Client: The target is a DUF4426 domain-containing protein from Gammaproteobacteria.

Target sequence: MTKTRILIALSLFGFLSACGGPGENAEIPEAQPASASSADIGDYTVHFSAQSTDQLPPQIASAYNIVRSKNRAMLTVSIIRMSDNLSVHADVTVKTVNMTEQLKNVTLRLIEEPGTDGAPGAIYYVGVTPVANREMLKFDISVTPEGVDKESRVRFIRQFFTD

Starting binder: GIVRYTFKLTEKDGKVKTAEMEYDLDKKLFRVISSDIDLPEVLTIAQFKEIPEKLGLEMTVAVQEDSDDYDEFLDALLRSN

A model of the two together, with the target as the first chain:
């Protein structure tokens, strides 16, 4: 399965099912939005996104104790093994750097969704970080999938608008 | 050096538009390789950073590689004024 088909299928079917599948659409429809990006690291694909928490459905934000705000962004990271398209555990750490060289660690929490009939469960890493108007943040994600010795880095820049 | 990357914009209806871009570290100019977005063929870093603001859209610039050229590119994008 290609990462493109996974993203498209999850976007399309996230609205149709309350049951879990690969982590992006079953119980957390906004966990990996259509704007999500991916990077291949060895035998894995890392899916990542950052979106303002005011874009979260209120029920989802409440379930995760996330304050909905234009001044906060939710980072979501998931790691998919290419051989079977299953999400896996990993050591994931994230730092941000902004335009004035302020460095922050983003605390991540693990979210596990149970599997359903015929569909495997899903594993995500989620963190929330404050953002300012017109702030550009570089996210520096370190990922070491379980059973792999080599750390890999995935980096992206996102600009936020809070007004 | 030349850095190649994918630029993504998320429109208000949820559709994602992409562009394949090059940034010349010496000339400090962007060049559009291919694009779903109506862009000039060549842009300065200031013009590139204006795109999300003018469209009212969120942008993402993502790179996979850990190289000095990519570090210099991300730093130039992050800290240019």
């Amino acid at each position: 399965m290609t990462k493109t088909r996974i993203l498209i299928a999850l976007s399309l079917f996230g609205f149709l099912s309350a049951c879990g599948g690969p982590g992006e659409n079953a119980e957390i429809p906004e966990a990996q939005p259509a704007s999500a990006s991916s990077a291949d690291i060895g035998d894995y694909t890392v899916h990542f996104s950052a979106q303002s928490t005011d874009q979260l459905p209120p029920q989802i934000a409440s379930a995760y104790n996330i304050v909905r705000s234009k001044n906060r962004a939710m980072l979501t990271v998931s790691i998919i093994r290419m051989s079977d398209n299953l999400s896996v555990h990993a050591d994931v750490t994230v730092k941000t750097v902004n335009m004035t060289e302020q460095l922050k660690n983003v605390t991540l929490r693990l979210i596990e969704e149970p599997g359903t009939d015929g569909a495997p469960g899903a594993i995500y890493y989620v963190g929330v970080t404050p953002v300012a108007n017109r702030e550009m943040l570089k996210f520096d994600i370190s990922v070491t999938p379980e059973g792999v010795d080599k750390e890999s880095r995935v980096r992206f820049i996102r600009q936020f608008f809070t007004d | 050096g030349i850095v190649r990357y994918t630029f993504k914009l998320t429109e208000k209806d949820g559709k994602v538009k992409t562009a394949e871009m090059e940034y010349d570290l010496d000339k400090k100019l962007f060049r559009v390789i291919s694009s779903d977005i109506d862009l000039p063929e060549v842009l300065t870093i200031a013009q590139f950073k204006e795109i999300p603001e003018k469209l009212g859209l969120e942008m993402t610039v993502a790179v996979q590689e850990d190289s000095d050229d990519y570090d210099e590119f991300l730093d130039a994008l992050l800290r240019s004024n």

Consultant: All structures and effects on binding here are computed predictions, with nothing measured experimentally.

Client: The first change to the binder is p.Thr60Gln, on strand 4, where threonine rests against the target's Phe156. What happens?

Consultant: It is predicted to boost binding greatly and is carried forward. Gln60 keeps that contact, reaches the target's Arg158, and hydrogen-bonds to its Ser37 and the backbone of its Ser35. The longer side chain probably helps by bridging two stretches of the target.

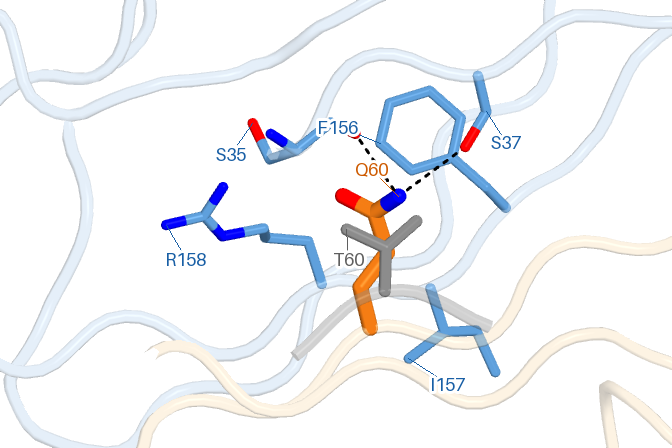
The change p.Thr60Gln, with the old side chain gray, the new one orange, and target residues including Ser35, Ser37, Phe156 and Arg158 blue. Here and below, any dashes link polar atoms that lie close in one sampled model; the text goes by what most predictions agree on, which may be fewer bonds.

Client: What about p.Lys8Gln, p.Glu11Gly, p.Leu57Met and p.Met59Pro together? Lys8 hydrogen-bonds to target Ala36 and Ser37, Glu11 has no lasting contact, and Leu57 grazes target Gln159 and Phe161. Met59 touches target Met136 and pairs backbones with Gln159.

Consultant: This variant is predicted to boost binding and becomes the best design so far. Pro59 keeps the backbone bond and meets target Phe161, while Gln8 and Met57 only brush the target and Gly11 stays clear. No single change can take the credit.

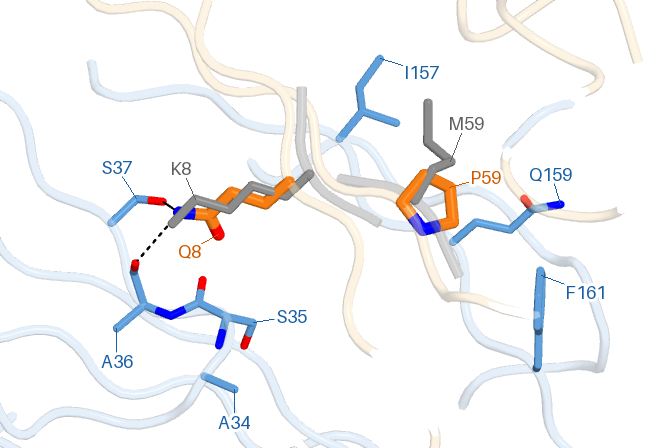
The changes p.Met59Pro and p.Lys8Gln, with target Ala36, Ser37, Gln159 and Phe161.

Client: Next come p.Ala19Val, p.Leu55Gln, p.Pro59Leu and p.Gln60Thr. Ala19 and Leu55 lack steady contacts; Pro59 meets target Gln159 and Phe161, and Gln60 meets target Ser37, Phe156 and Arg158.

Consultant: The set is predicted to diminish binding sharply and is dropped. No reliable bound arrangement emerges. Undoing the helpful glutamine at position 60 is a plausible contributor.

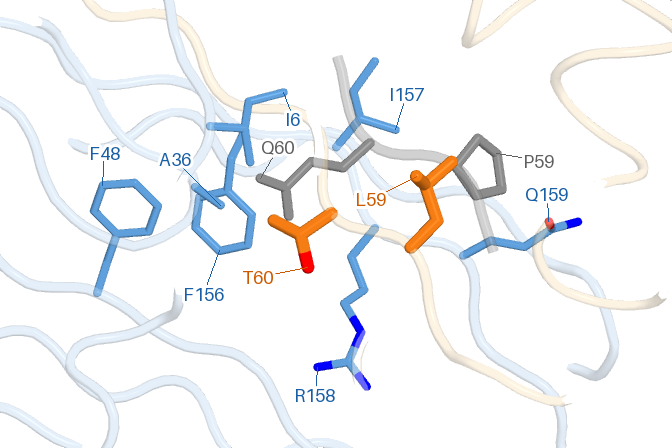
The changes p.Gln60Thr and p.Pro59Leu, with target Phe156, Arg158 and Gln159.

Client: And p.Pro59Ser alone, removing the ring that lies against target Gln159 and Phe161?

Consultant: Predicted binding is about the same, so proline stays. Ser59 retains only the backbone bond to target Gln159, which suggests the ring's contacts are dispensable.

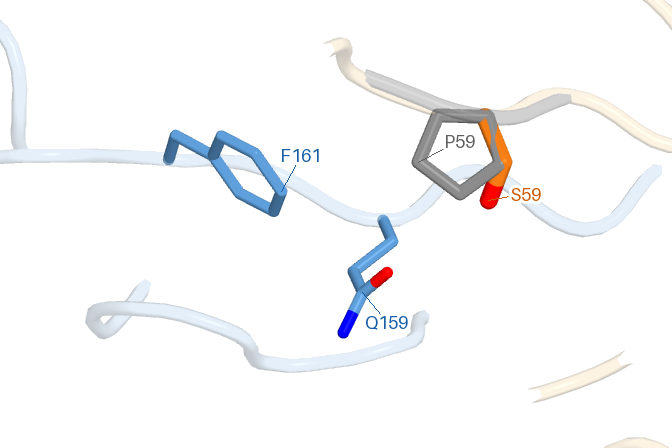
The change p.Pro59Ser, with target Gln159 and Phe161.

Client: How does p.Gly56Asp fare? This loop glycine just grazes target Phe161.

Consultant: It leaves modelled binding essentially unchanged and is not kept. Asp56 forms a salt bridge with target Arg134, and binder Asp71 gains one with target Arg153. The cost of taking those charges out of water may cancel the benefit.

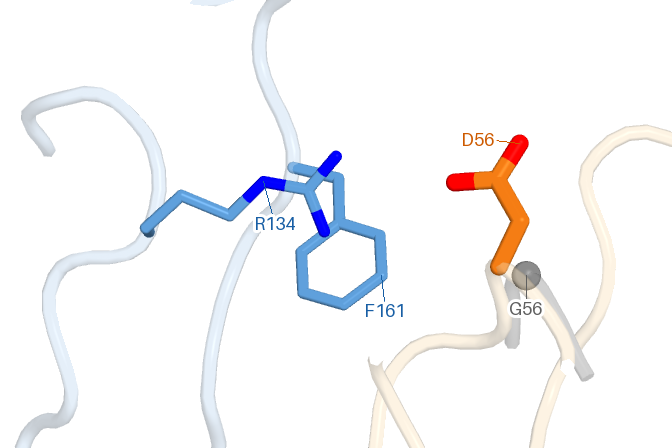
The change p.Gly56Asp, with target Arg134 and Phe161.

Client: Consider p.Tyr5Val on strand 1 with p.Arg79Tyr on helix 2. Neither old residue touches the target consistently.

Consultant: Together they are predicted to boost binding, giving a new best design so far. Tyr79 lies against target Met99 and Glu101, and binder Lys49 meets target Met136, though binder Val63 loses a backbone bond. Val5 makes no steady contact, so the new ring is the likelier cause, but it is not tested alone.

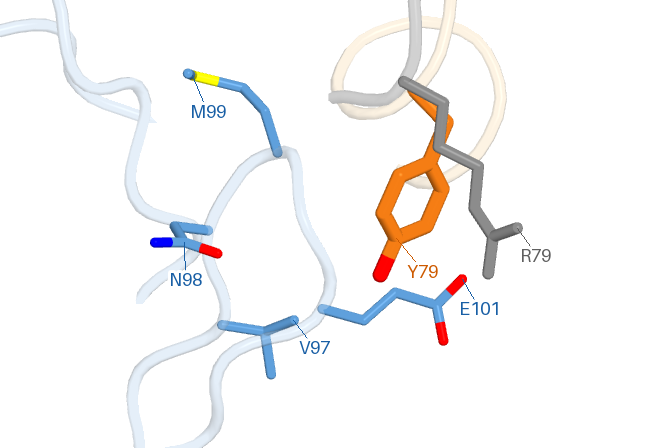
The change p.Arg79Tyr, with target Met99 and Glu101.

Client: What of p.Gln8Phe with p.Leu74Asp? Gln8 brushes target Ala34, Ala36 and Ser37. Leu74, on helix 2, sits against target Lys138, Arg155 and Ile157.

Consultant: The pair is predicted to diminish binding and is set aside. Phe8 touches target Ser35, and Asp74 makes salt bridges with target Lys138 and Arg155. Those residues have long hydrocarbon stems, so with Ile157 they may form a patch better suited to leucine.

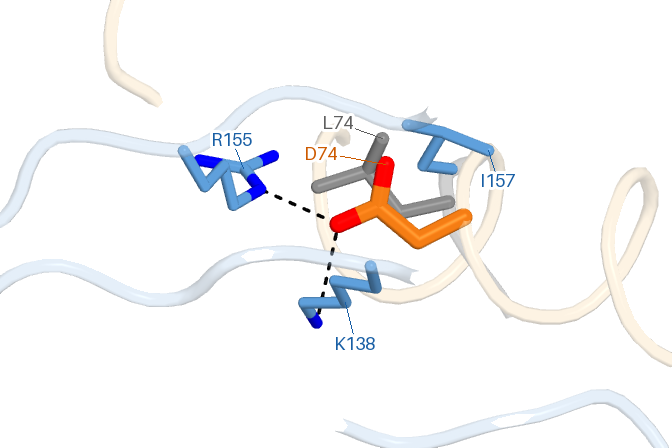
The change p.Leu74Asp, with target Lys138, Arg155 and Ile157.

Client: Another variant combines p.Glu58Leu, p.Glu65Ile, p.Leu74Asn and p.Leu78Met. Glu58 forms a salt bridge with target Arg158, and Glu65's backbone bonds to target Arg155. Leu74 covers that same patch, and Leu78 nestles among target Val97, Asn98, Met99 and Met136.

Consultant: These are predicted to diminish binding severely, and none is kept. The binder cannot be placed with confidence. Losing a salt bridge while disturbing the helix's nonpolar face may be responsible.

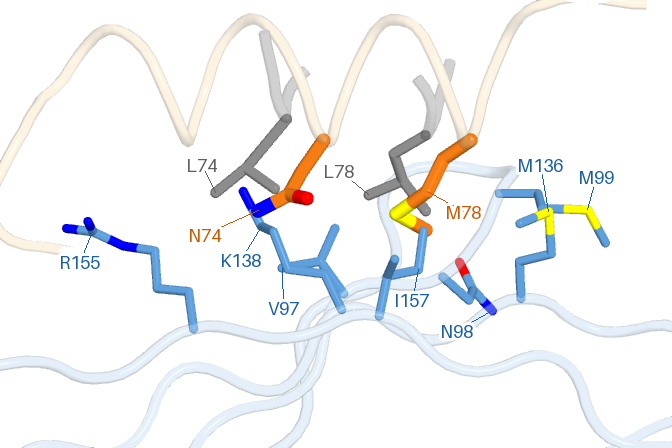
The changes p.Leu78Met and p.Leu74Asn, with target Met99, Met136, Lys138 and Ile157.

Client: Suppose the same leucines change through p.Leu74Ser and p.Leu78Gln, alongside p.Glu65Val and p.Asp66Asn. In the loop, Glu65 has its backbone bond, and Asp66 forms salt bridges with target Arg153 and Arg155.

Consultant: Binding is predicted to diminish greatly, so this is discarded. Val65 and Ser74 hardly reach the target, Asn66 loses steady contact, and Gln78 holds only target Met99, bonding to its backbone. Lost charge pairing and thinner nonpolar contact probably both matter.

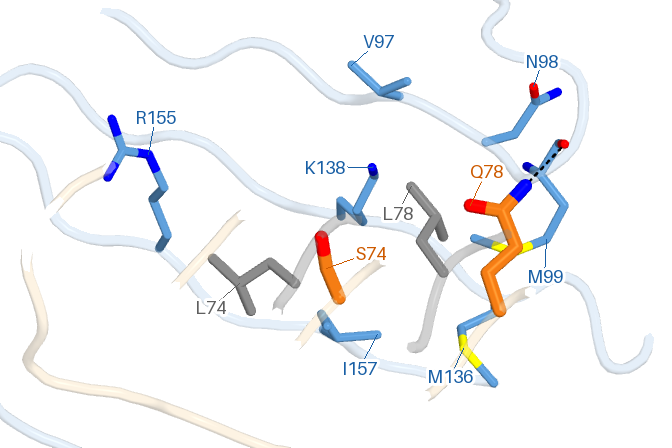
The changes p.Leu78Gln and p.Leu74Ser, with target Met99, Met136, Lys138 and Ile157.

Client: What does p.Glu58Gln do alone? Besides pairing with target Arg158, this strand 4 glutamate touches target Phe160 and Phe161 and bonds to the latter's backbone.

Consultant: It is predicted to diminish binding steeply, so glutamate stays. Gln58 manages only a hydrogen bond to target Arg158, and binder Pro59 slips off target Phe161. Since the two side chains are nearly the same size, the negative charge appears to anchor this end of the strand.

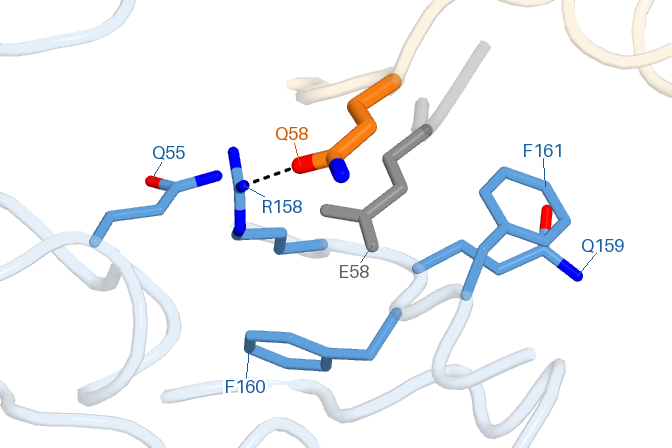
The change p.Glu58Gln, with target Arg158, Phe160 and Phe161.

Client: And p.Leu74His, replacing the leucine against target Lys138, Arg155 and Ile157?

Consultant: Histidine is predicted to diminish binding and is not adopted. It still touches target Lys138 and Ile157 but loses Arg155, and the binder's Glu65 and Asp66 give up polar links. A flat, more polar ring probably fits this patch less well.

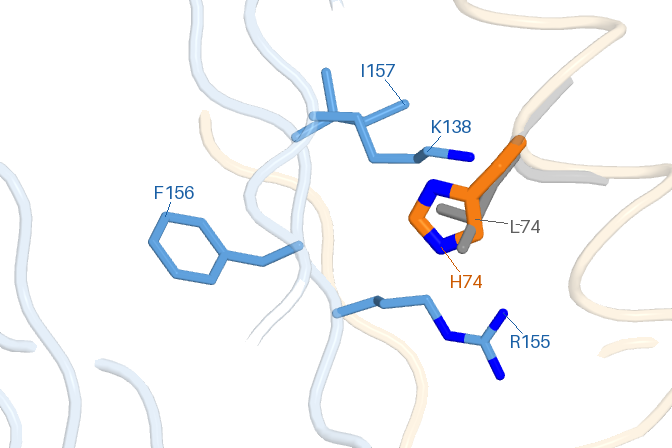
The change p.Leu74His, with target Lys138, Arg155 and Ile157.

Client: Then p.Leu78Asp, where leucine contacts target Val97, Asn98, Met99 and Met136?

Consultant: That is predicted to diminish binding by a wide margin, and leucine remains. Asp78 loses those contacts and sits near the target's negative Glu101. It likely both uncovers a nonpolar surface and introduces repulsion.

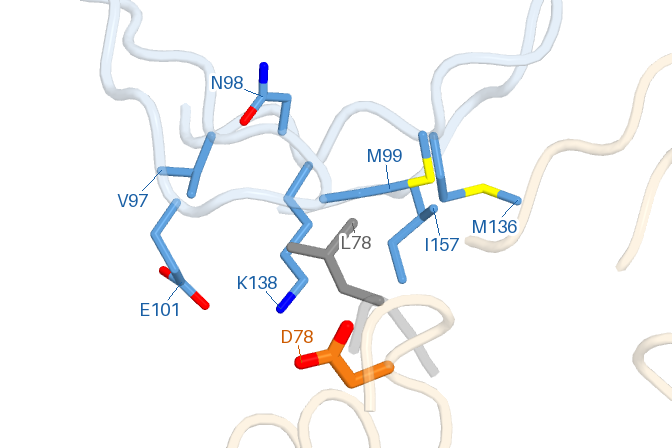
The change p.Leu78Asp, with target Val97, Met99, Glu101 and Met136.

Client: How about p.Val16Trp with p.Gly56Ala? Val16, on strand 2, now has no steady contact, and Gly56 skims target Phe161.

Consultant: Predicted binding holds level, and neither is carried forward. Trp16 reaches target Arg158, while Ala56 skims the target as glycine does. The extra contact seems to add little.

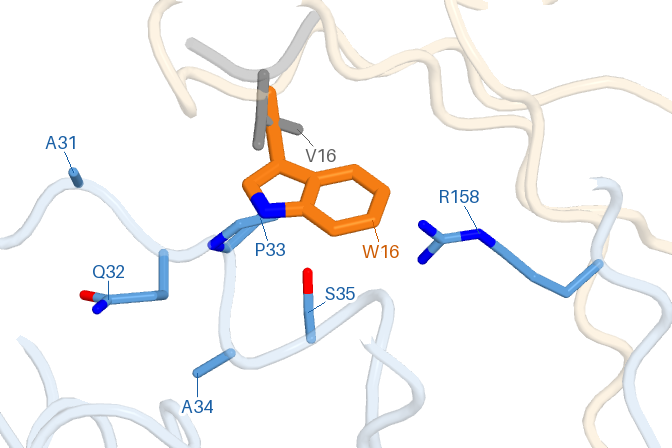
The change p.Val16Trp, with target Pro33, Ala34, Ser35 and Arg158.

Client: Take p.Gln8Tyr, p.Val61Leu, p.Leu77Phe and p.Tyr79Arg. Gln8 brushes the target around Ala36, and Val61 pairs backbones with target Ile157. Leu77 touches target Met136 and Ile157, and Tyr79 touches target Met99 and Glu101.

Consultant: The combination is predicted to diminish binding heavily and is dropped. Tyr8 rests on target Ala36, Leu61 and Phe77 keep the old partners, and Arg79 forms a salt bridge with target Glu101 but leaves Met99. Losing Tyr79 or crowding the interface could contribute, though the contacts do not settle it.

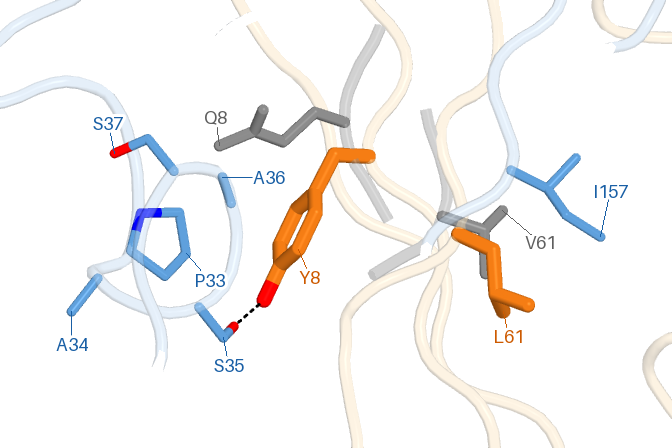
The changes p.Gln8Tyr and p.Val61Leu, with target Ala36, Ser37 and Ile157.

Client: What about p.Gln8Ile with p.Leu77Val, changing that lightly engaged glutamine and the leucine on target Met136 and Ile157?

Consultant: No real shift in binding is predicted, so the best design so far stands. Ile8 meets target Ser35, and Val77 keeps only target Ile157. Both positions seem to have some latitude, unless the effects offset each other.

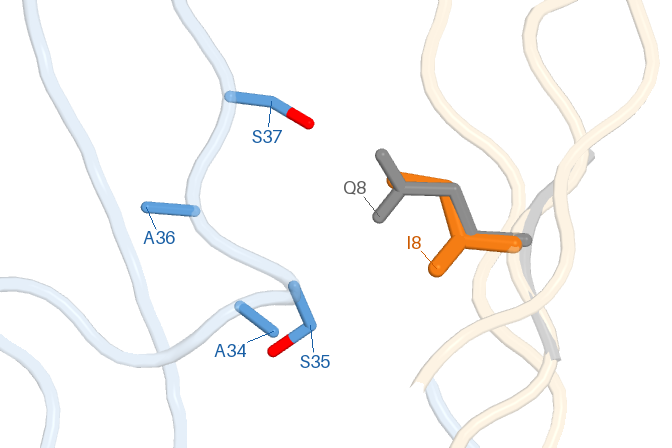
The change p.Gln8Ile, with target Ala34, Ser35, Ala36 and Ser37.

Client: Now p.Pro59Glu with p.Ala62Leu, both on strand 4. Pro59 lies against target Gln159 and Phe161, and Ala62 lightly touches target Phe48, Arg155 and Phe156.

Consultant: They are predicted to diminish binding greatly and are rejected. Leu62 presses against target Phe48, but Glu59 loses the backbone bond to target Gln159, and binder Glu58 and Gln64 lose hydrogen bonds too. Either change may be displacing the strand.

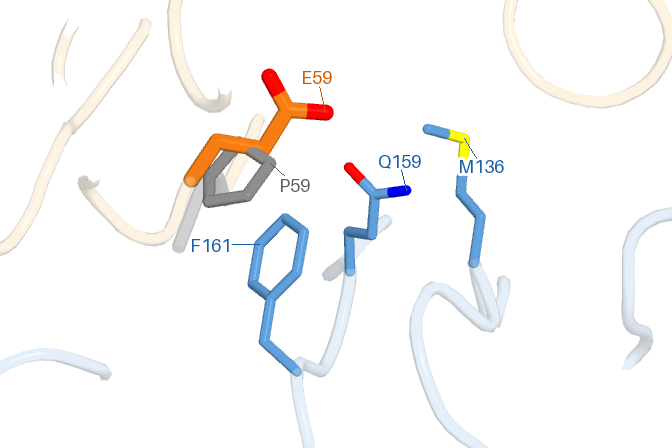
The change p.Pro59Glu, with target Met136, Gln159 and Phe161.

Client: And p.Pro59His with p.Val61Ile? The old residues pair backbones with target Gln159 and Ile157, respectively.

Consultant: This variant is predicted to diminish binding and is not kept. Both backbone bonds survive, and His59 trades target Phe161 for Met136 and another hydrogen bond to Gln159. Binder Gln64 loses its bond to target Ser38, but the contacts offer no clear explanation.

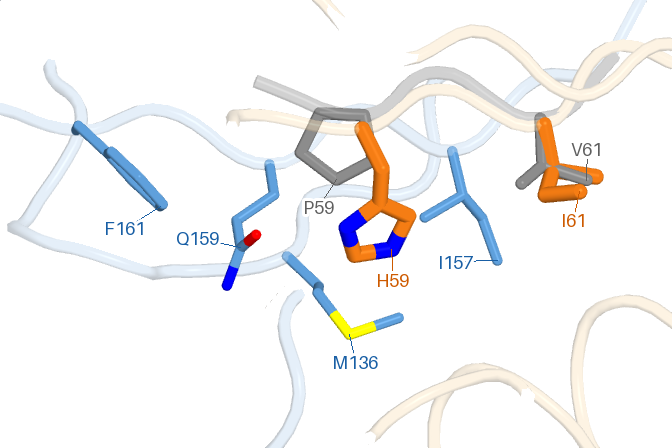
The changes p.Pro59His and p.Val61Ile, with target Met136, Ile157, Gln159 and Phe161.

Client: Which design is best overall?

Consultant: The one carrying p.Tyr5Val, p.Lys8Gln, p.Glu11Gly, p.Leu57Met, p.Met59Pro, p.Thr60Gln and p.Arg79Tyr. Together these are predicted to boost binding greatly over the start, with a confidently modelled interface.

Final binder: GIVRVTFQLTGKDGKVKTAEMEYDLDKKLFRVISSDIDLPEVLTIAQFKEIPEKLGMEPQVAVQEDSDDYDEFLDALLYSN

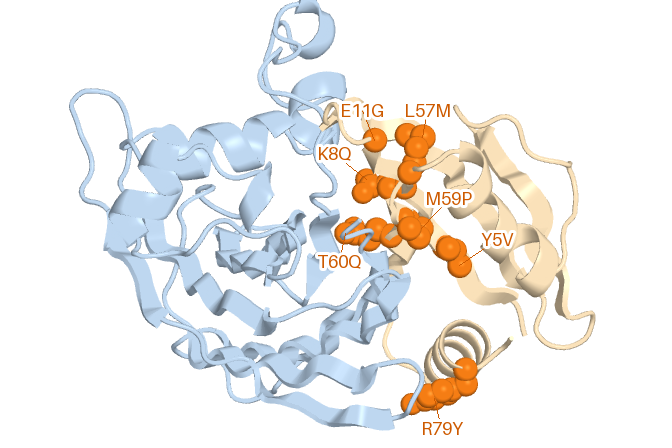
The whole final complex, with the target pale blue, the binder pale orange and side chains that differ from the start as orange spheres.

Client: So what does this target want from a binder?

Consultant: The predictions favor a strand whose backbone pairs with target Ile157 and Gln159. On that strand, binder position 58 wants a negative glutamate for target Arg158, and position 60 a glutamine spanning target Ser37 and Phe156. Proline or serine serves at 59, while variants with larger residues at 59, 61 or 62 fare worse, though always alongside other changes.

They also favor a helix with leucines at binder positions 74 and 78, covering target Ile157, Met136 and Met99, and probably tyrosine at 79. Around these, binder Asp66, Asp71 and Asp75 complement the target's Arg153, Arg155 and Lys138. Avoid neutralizing the binder's Glu58 or making its Leu74 or Leu78 polar, even where a new salt bridge looks available.